Engineer: The target is immunity protein 22 of a polymorphic toxin system from Actinomycetes. The site spans helices, strands and loops, including the start of the chain.

The target sequence is MSYDLAVWDGERPLDNHQAGLTYDELYERYLESDDVVVPPAPRIVAYVEALVARYPDDADRSVVWASSPVIDEASGPIVYLLMSYGKAEEVSEYAAALARERGLVCFDPQGECLQP

The starting design, a 90-residue minibinder, is HILRLEPDAEALRQPDQWPLARRYKQRDAVRRVRKGLRKLGSQQSPAEAMGLANPEKAAGPIDIDASGLSESDRAQLRNAIDDIEELAAQ

Predicted structure:
């Protein structure tokens, strides 16, 4: 089981409810679609590159990442991060802070809330 | 908005009354199974590959011929299947 975060490039939602609606739309459109491979947006690529520089995803089985390579979980304006449960507290804090520094939206679907 | 599940998605067990957080995790585990199946070149739905399309079969892991996947891709597919089974057991 993993701890999950969604990170996307877009206008920050007004509250957790609007964030959930935006998450559902982006998830359906970019992650669930069977027929479309949308290249990750440049800001998402840069975010993932910085993230995996700190927490590498190129080992046979990453201790940190439950789904790797992390860039394979990105499409268009969104990346879906799956962190191993034993490392999730440390890694999720870093991932959320990095997203904030880069002006990206970070949403926790387990708690249905925006991250600071 | 009521999702009209596609026939292959409807074979997946996603109860309407599960907590929303569990639905998000199940939804993503199903997505990861489909992704692995596409990497194999398979046209099977996640439900068919997991044996959910035939409810008369005994419960348990299904045999997917994953010889066409890298070791990492096989592990990711296995983890996604395991997550679905764990969530369904809750």
């Amino acid at each position: 089981m993993s701890y999950d975060l969604a990170v996307w490039d877009g206008e920050r939602p007004l509250d957790n409810h609007q964030a959930g609606l935006t998450y559902d739309e982006l998830y359906e459109r970019y992650l669930e679609s069977d027929d479309v491979v949308v290249p990750p947006a440049p800001r998402i690529v840069a975010y993932v590159e910085a993230l995996v520089a700190r927490y590498p995803d190129d080992a046979d089985r990453s201790v940190v990442w439950a789904s790797s390579p992390v860039i394979d979980e990105a499409s268009g304006p969104i990346v879906y991060l799956l962190m191993s449960y034993g490392k999730a507290e440390e890694v999720s804090e870093y991932a959320a802070a990095l997203a904030r520094e880069r002006g990206l939206v970070c949403f926790d679907p387990q708690g249905e809330c925006l991250q600071p | 908005h009521i999702l009209r599940l596609e026939p292959d998605a409807e074979a997946l067990r996603q109860p309407d009354q599960w907590p929303l957080a569990r639905r998000y995790k199940q939804r993503d585990a199903v997505r990861r199974v489909r992704k692995g199946l596409r990497k194999l070149g398979s046209q099977q739905s996640p439900a068919e590959a997991m044996g959910l399309a035939n409810p008369e079969k005994a419960a348990g892991p299904i045999d997917i011929d994953a010889s066409g996947l890298s070791e990492s891709d096989r592990a990711q597919l296995r983890n996604a299947i395991d997550d679905i089974e764990e969530l369904a057991a809750q």

Analyst: Every effect rests on a model's assessment of a predicted interface, so structures and outcomes alike are computed, not measured. Residues belong to the binder unless assigned to the target.

Engineer: The first round is Arg31Glu + Glu86Phe, in helices 2 and 4. The start has no reliable placement on the target, so its contacts are unknown. With only these swaps, would binding remain the same?

Analyst: No, it is predicted to decrease. The variant cannot be placed confidently either, so the comparison is uncertain and unexplained. The start remains the current lead.

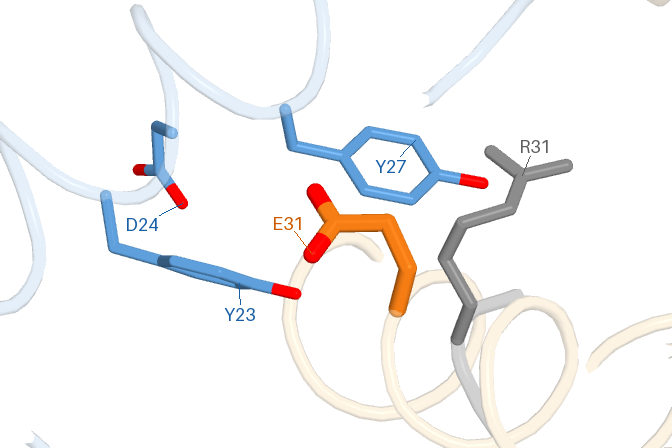
Arg31Glu near target Tyr23, Asp24 and Tyr27, with the old binder overlaid on the new pose: old side chain gray, new orange, target residues blue. The close-ups each come from a single predicted structure, whose polar contacts are dashed; only those that persist from model to model count as bonds in the text.

Engineer: Leu5Phe changes strand 1, again with no known contacts. Is it better, worse or the same?

Analyst: Far better in the prediction, and it becomes the current lead. The binder now has a defined position, yet Phe5 makes no consistent target contact. The larger ring may help organize the binder's own fold, but the contacts don't explain the gain.

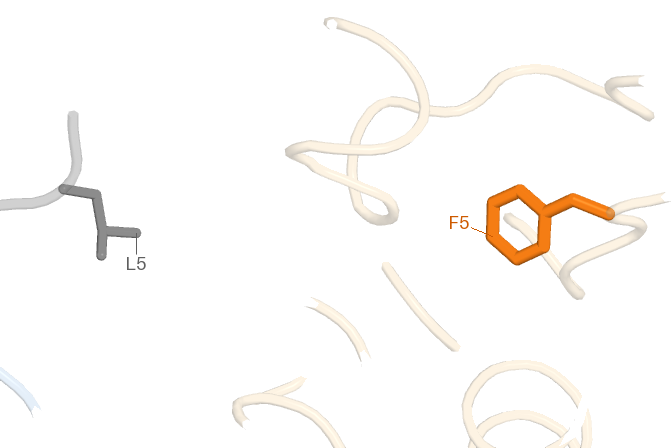
Leu5Phe, with the old binder overlaid on the new pose and no target residue near enough to draw.

Engineer: Arg27 in helix 2 forms salt bridges with target Asp24 and Glu28 and lies against target Tyr27 and Glu32. Would Arg27Gly compromise the hold?

Analyst: Yes, the predicted hold weakens severely, and the placement becomes uncertain. Glycine removes the positive charge facing this acidic patch and may also loosen the helix.

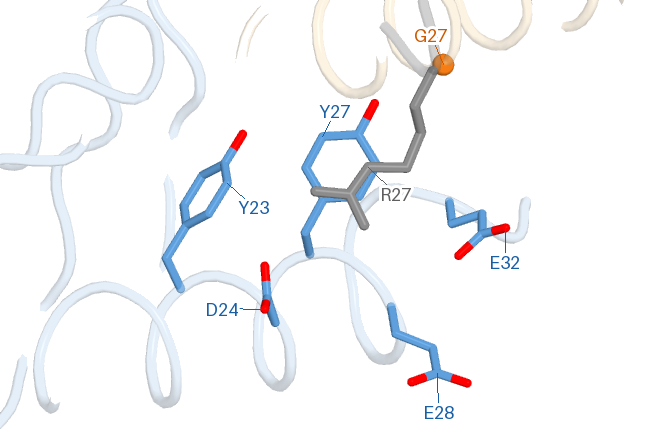
Arg27Gly beside target Asp24, Tyr27, Glu28 and Glu32.

Engineer: In helix 2, Ala21 touches target Gln110, and its backbone hydrogen-bonds to target Glu112. Lys25 rests against target Met1, pairs with target Asp4, and hydrogen-bonds to target Gln110 and the target's Ser2 backbone. Does Ala21Ser + Lys25Arg strengthen binding?

Analyst: No, modelled binding gets much weaker, with no dependable pose. Both swaps alter residues beside target Gln110, and this round cannot separate their effects.

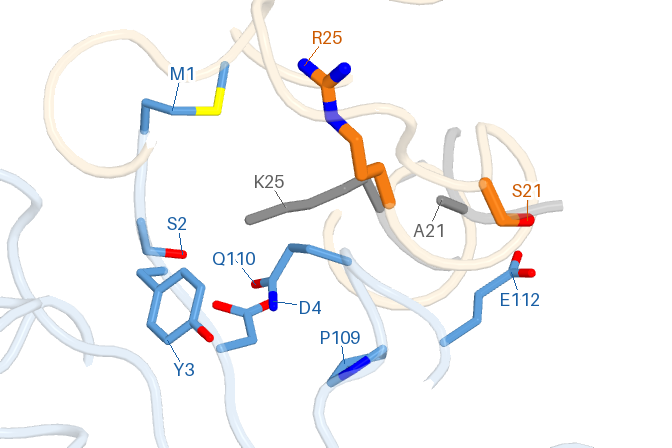
Ala21Ser + Lys25Arg near target Met1, Asp4, Gln110 and Glu112.

Engineer: Take Lys25Arg alone, replacing the lysine that reaches target Ser2 and Asp4. Does that variant hold on more tightly?

Analyst: Seemingly not; its predicted grip loosens sharply, and it no longer docks convincingly. The charge is preserved, so this spot probably suits lysine's compact tip better than arginine's broad, flat one.

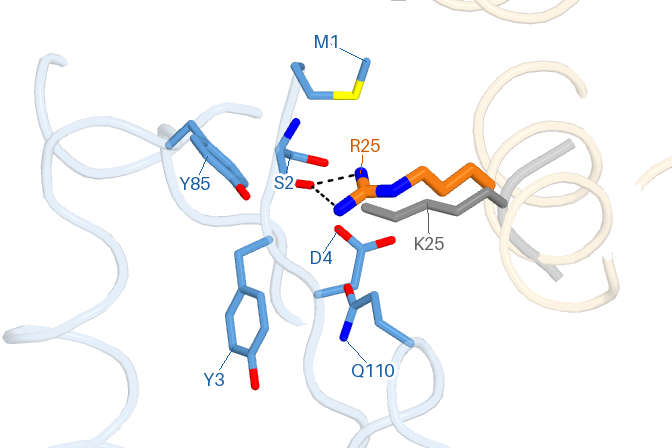
Lys25Arg among target Met1, Ser2, Asp4 and Gln110.

Engineer: Gln76 in helix 4 hydrogen-bonds to the backbone of target Ser68. Does Gln76Tyr show enhanced affinity over the current lead?

Analyst: No, computed affinity is greatly diminished. Tyr76 lies against target Ser67 and Glu73 and hydrogen-bonds to the latter, while Arg31 and Lys35 also gain contacts. These apparently cannot make up for losing the backbone bond or accommodating a ring.

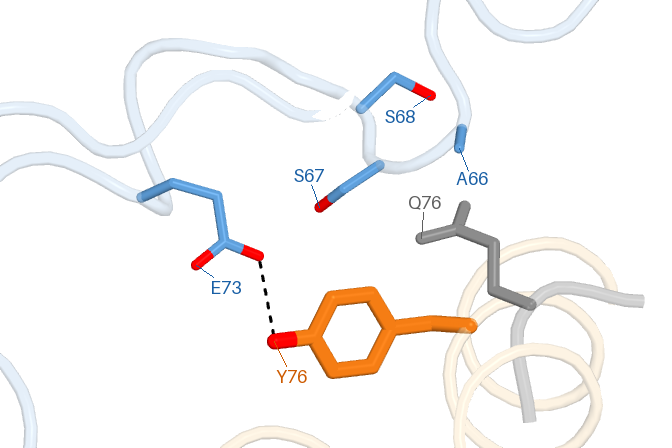
Gln76Tyr beside target Ser67, Ser68 and Glu73.

Engineer: Leu87 in helix 4 nestles against target Met1. If Leu87Tyr were the only difference, would binding remain the same?

Analyst: No, it is expected to fall steeply, and no clear pose emerges. A larger ring with a polar tip may fit poorly where leucine meets the greasy methionine.

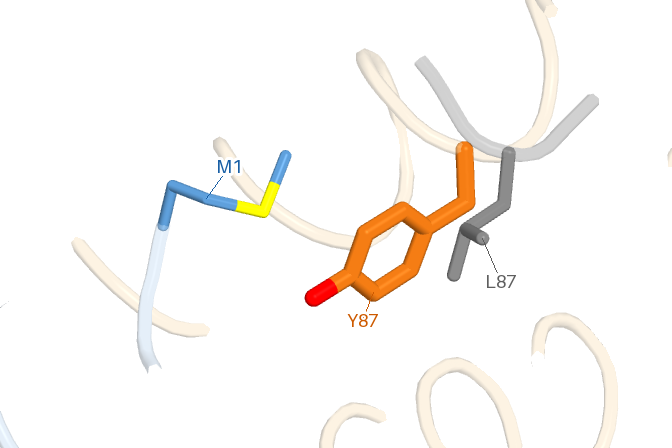
Leu87Tyr next to target Met1.

Engineer: Leu20 in helix 2 touches target Glu112, and Arg27 bridges target Asp24 and Glu28. Is Leu20Ala + Arg27Lys better, worse or the same?

Analyst: Far worse, as modelled. Ala20 still touches target Glu112, but Ala21 loses its bond there. Lys27 pairs with target Glu32 instead of the original acids, and Lys35 and Gln76 gain hydrogen bonds. Arginine may be better at spanning neighboring acids, though neither swap is isolated.

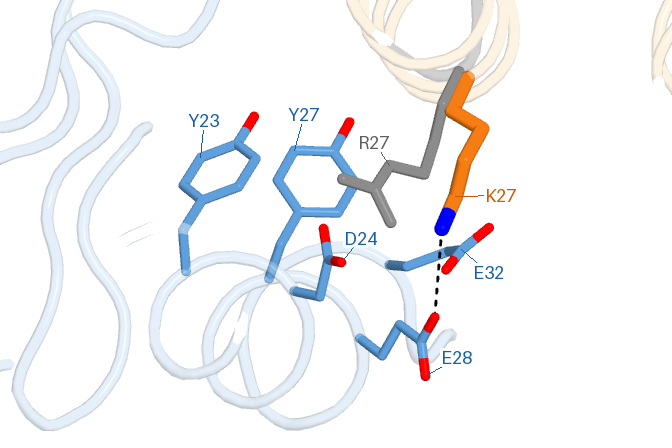
Arg27Lys near target Asp24, Tyr27, Glu28 and Glu32.

Engineer: Arg38 in helix 2 forms a salt bridge with target Asp34, and Gln76 bonds to target Ser68. Would Arg38Met + Gln76Tyr compromise the hold?

Analyst: Yes, the predicted hold weakens. Met38 finds no lasting partner, Tyr76 again meets target Ser67 and Glu73, and Lys25 leaves target Gln110 while gaining a bond to target Ser2. The drop is milder than with Gln76Tyr alone, so the Arg38 bridge may be dispensable.

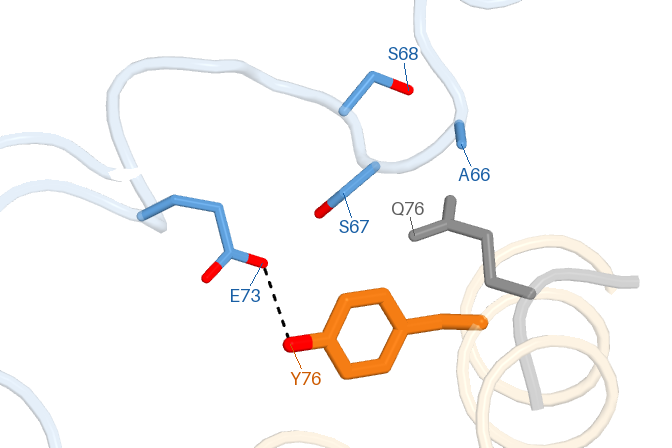
Gln76Tyr with target Ala66, Ser67, Ser68 and Glu73.

Engineer: Ala21 sits against target Gln110 and bonds to target Glu112. Does Ala21Ile strengthen binding?

Analyst: No, predicted binding gets far weaker, and the binder's position becomes unclear. A branched side chain probably crowds a spot where the backbone comes close to the target.

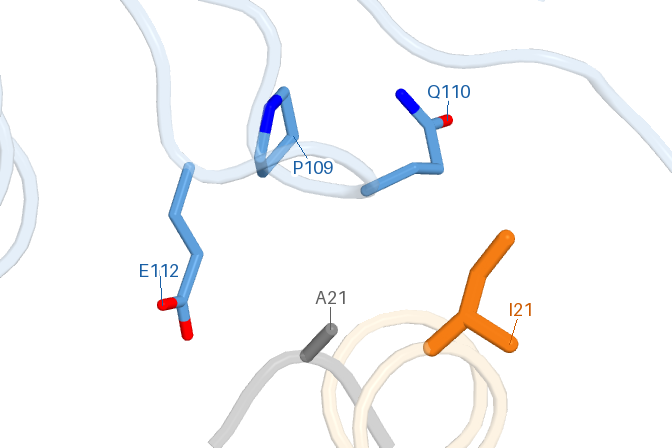
Ala21Ile beside target Pro109, Gln110 and Glu112.

Engineer: Leu20Glu + Arg27Tyr replaces the leucine on target Glu112 and the arginine on target Asp24 and Glu28. Does this variant hold on more tightly?

Analyst: Seemingly not; its modelled grip loosens greatly, leaving no trustworthy placement. Adding an acid and removing a base both plausibly work against this negatively charged surface.

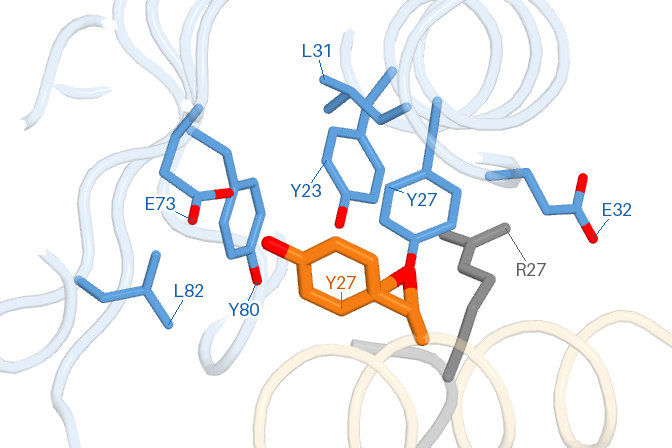
Arg27Tyr near target Tyr23, Tyr27, Leu31 and Glu32.

Engineer: Pro15 in helix 1 has no regular target contact, while Tyr24 in helix 2 rests on target Tyr23 and Pro109. Does Pro15Val + Tyr24Arg show enhanced affinity?

Analyst: Yes, predicted affinity is enhanced, and both swaps join Leu5Phe in the current lead. Arg24 still touches target Tyr23, and adds a salt bridge to target Asp24 and a hydrogen bond to the target's Gly20 backbone. Gln76 gains a bond to target Ser67, while Leu20 eases off target Glu112. Arginine's polar contacts are a plausible cause, but Val15, despite lacking a steady partner, could contribute through the fold.

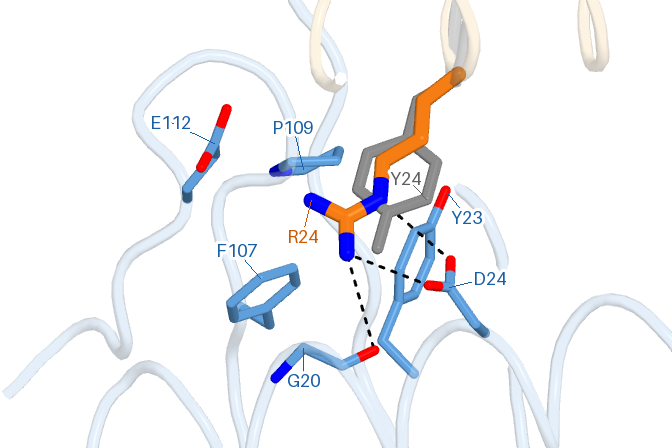
Tyr24Arg among target Gly20, Tyr23, Asp24 and Pro109.

Engineer: Leu20 now only grazes target Glu112, and Lys25 engages target Met1, Ser2, Asp4 and Gln110. With Leu20Pro + Lys25Arg, would binding remain the same?

Analyst: No, a large decrease is predicted. Pro20 grazes the same residue, and Arg25 bonds to target Ser2 and Gln110 but lacks the bridge to target Asp4. Arg24 trades its bond to target Gly20 for a bridge to target Glu112, and Arg27 loses target Glu28. This fits the earlier preference for lysine, though proline may also strain the helix.

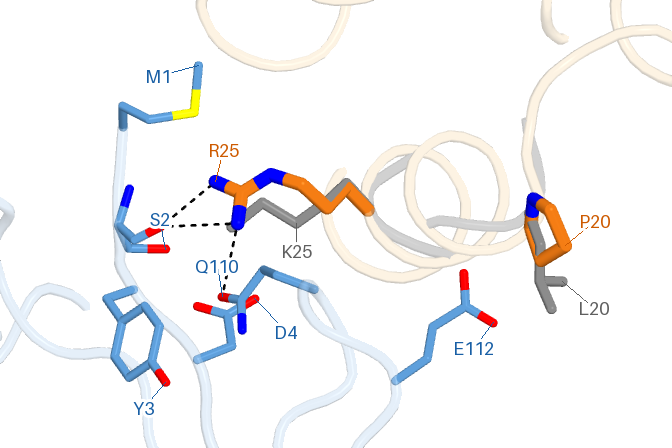
Leu20Pro + Lys25Arg near target Met1, Asp4, Gln110 and Glu112.

Engineer: Arg24 contacts target Gly20, Tyr23 and Asp24. Is Arg24Leu better, worse or the same?

Analyst: Much worse in the prediction, with no settled docking. Leucine offers neither arginine's charge and hydrogen bonding nor tyrosine's broad ring, which may be why only those two support a defined pose.

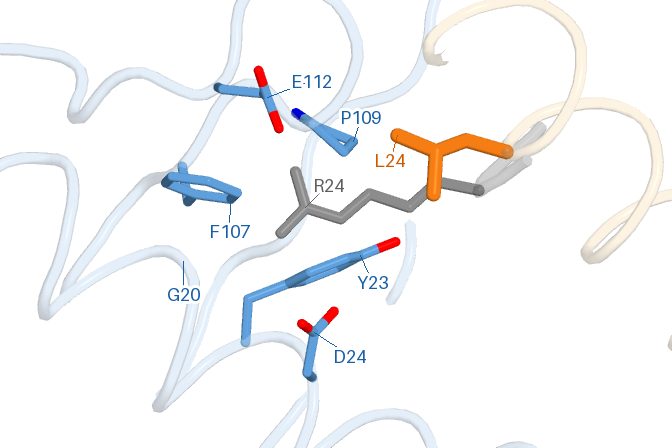
Arg24Leu beside target Gly20, Tyr23 and Asp24.

Engineer: Arg27 bridges target Asp24 and Glu28. One turn along, Arg31 hydrogen-bonds to target Tyr27, touches target Leu31 and pairs with target Glu73. Would Arg27Ser + Arg31Ile compromise the hold?

Analyst: Yes, the computed hold suffers badly, and the pose becomes unreliable. Neither replacement can form a salt bridge, a likely cause, though each one's share is unknown.

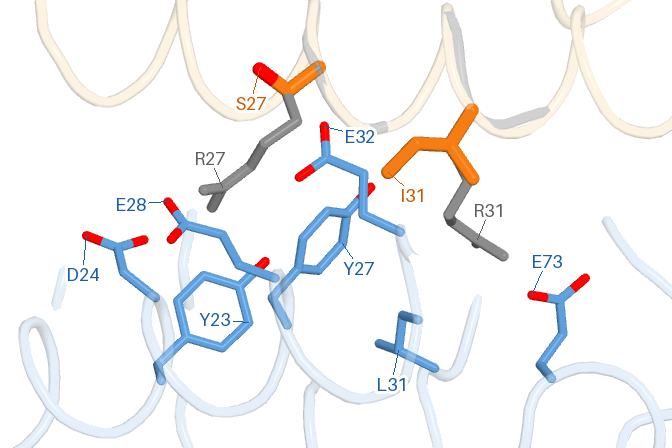
Arg27Ser + Arg31Ile overlaid on the earlier pose, near target Asp24, Tyr27, Glu28 and Glu73.

Engineer: Asp28 in helix 2 hydrogen-bonds to target Tyr27, touches target Tyr80 and lies near target Asp4, the partner of Lys25. Does Lys25Arg + Asp28Glu strengthen binding?

Analyst: No, it is predicted to get much weaker. Arg25 keeps only target Met1, while Glu28 retains the hydrogen bonds and the nearby like charge. Arg27, Gln76 and Glu86 also lose contacts. Lys25Arg could account for the drop, so the effect of Glu28 stays unresolved.

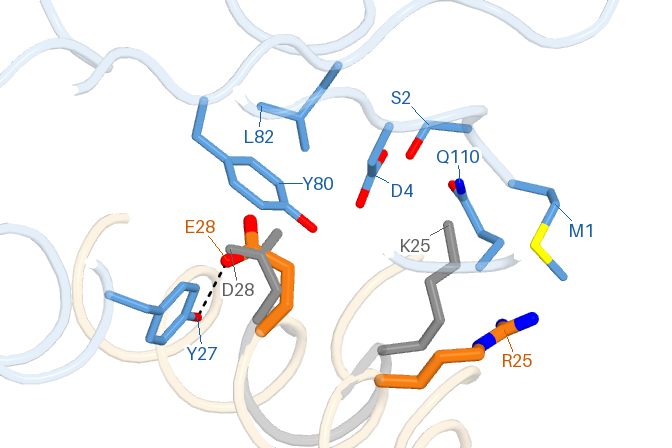
Lys25Arg + Asp28Glu among target Met1, Asp4, Tyr27 and Tyr80.

Engineer: In helix 4, Gln76 bonds to target Ser67 and Ser68, and Glu86 touches target Met1. Does Gln76Trp + Glu86Leu hold on more tightly?

Analyst: Seemingly not; its predicted grip is far looser. Leu86 still meets target Met1, and Trp76 bonds to target Ser67 but not the target's Ser68 backbone. Lys25 slips off target Gln110. As with tyrosine, a ring at 76 may suit this loop poorly, although Leu86 could share responsibility.

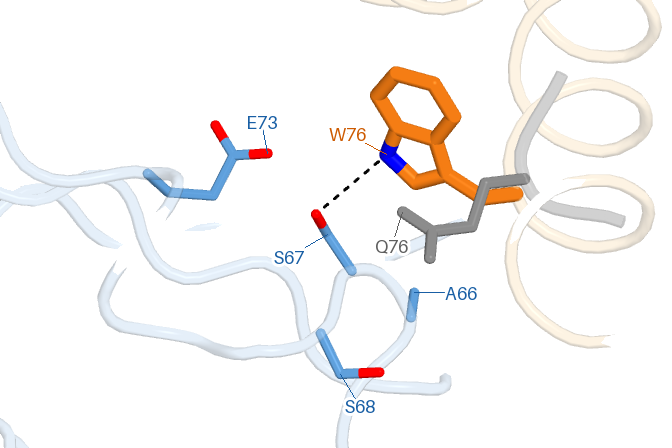
Gln76Trp beside target Ser67, Ser68 and Glu73.

Engineer: Lys35 in helix 2 bonds to the target's Asp72 backbone and pairs with target Glu73, while Ala21 meets target Gln110 and Glu112. Does Ala21Ser + Lys35Asn show enhanced affinity?

Analyst: No, modelled affinity is sharply diminished. The binder shifts, with Asn35 bonding to target Ser67 and Ser21 merely brushing target Glu112. Lys25 loses its bonds to target Ser2 and Asp4, and Arg27 its bridge to target Glu28. Either swap might pull the helix out of alignment.

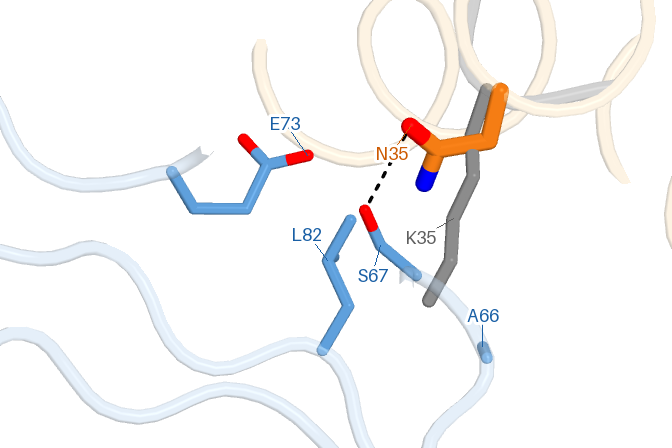
Lys35Asn near target Ser67 and Glu73, with the old binder overlaid on the new pose.

Engineer: Leu20 scarcely reaches target Glu112, and Lys35 engages target Asp72 and Glu73. With Leu20Phe + Lys35Gln, would binding remain the same?

Analyst: No, it is expected to drop greatly, with no credible placement. Losing the charge at 35 again is a possible reason, but the bulkier Phe20 cannot be excluded.

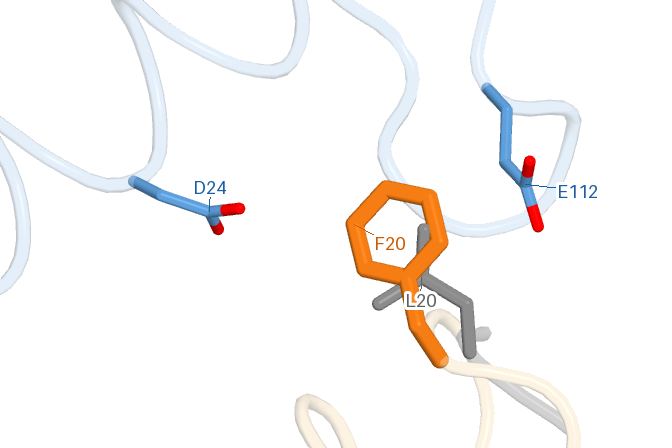
Leu20Phe overlaid on the earlier pose, near target Asp24 and Glu112.

Engineer: Which design is best overall?

Analyst: The one carrying Leu5Phe + Pro15Val + Tyr24Arg. It has a confidently modelled interface and is predicted to bind far better than the start.

Its sequence is HILRFEPDAEALRQVDQWPLARRRKQRDAVRRVRKGLRKLGSQQSPAEAMGLANPEKAAGPIDIDASGLSESDRAQLRNAIDDIEELAAQ

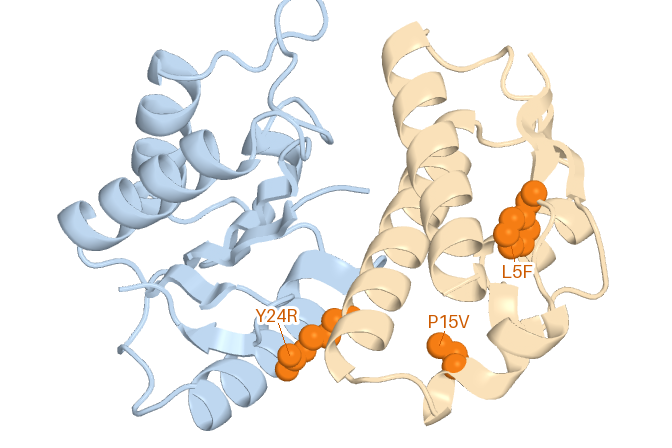
The whole final complex, with the target pale blue, the binder pale orange and side chains that differ from the start as orange spheres.

Engineer: What does this target want from a binder?

Analyst: The predictions favor a positively charged face on helix 2. Arg24 and Arg27 meet target Asp24, Arg27 also reaches target Glu28, and Arg31 and Lys35 pair with target Glu73. Shape matters too: position 25 favors lysine beside target Asp4, and position 21 a small alanine. Asp28 sits against target Tyr27 and Tyr80, and Arg32 against target Leu82, while the bridge from Arg38 to target Asp34 seems less important.

On helix 4, they favor glutamine at 76 for the target's serine loop and leucine at 87, which joins Asp83 and Glu86 around target Met1. Away from the interface, they strongly favor Phe5. They argue against stripping the central positive charges, arginine at 25, bulk at 21 and aromatic rings at 76 or 87, even when a swap keeps the charge or adds contacts.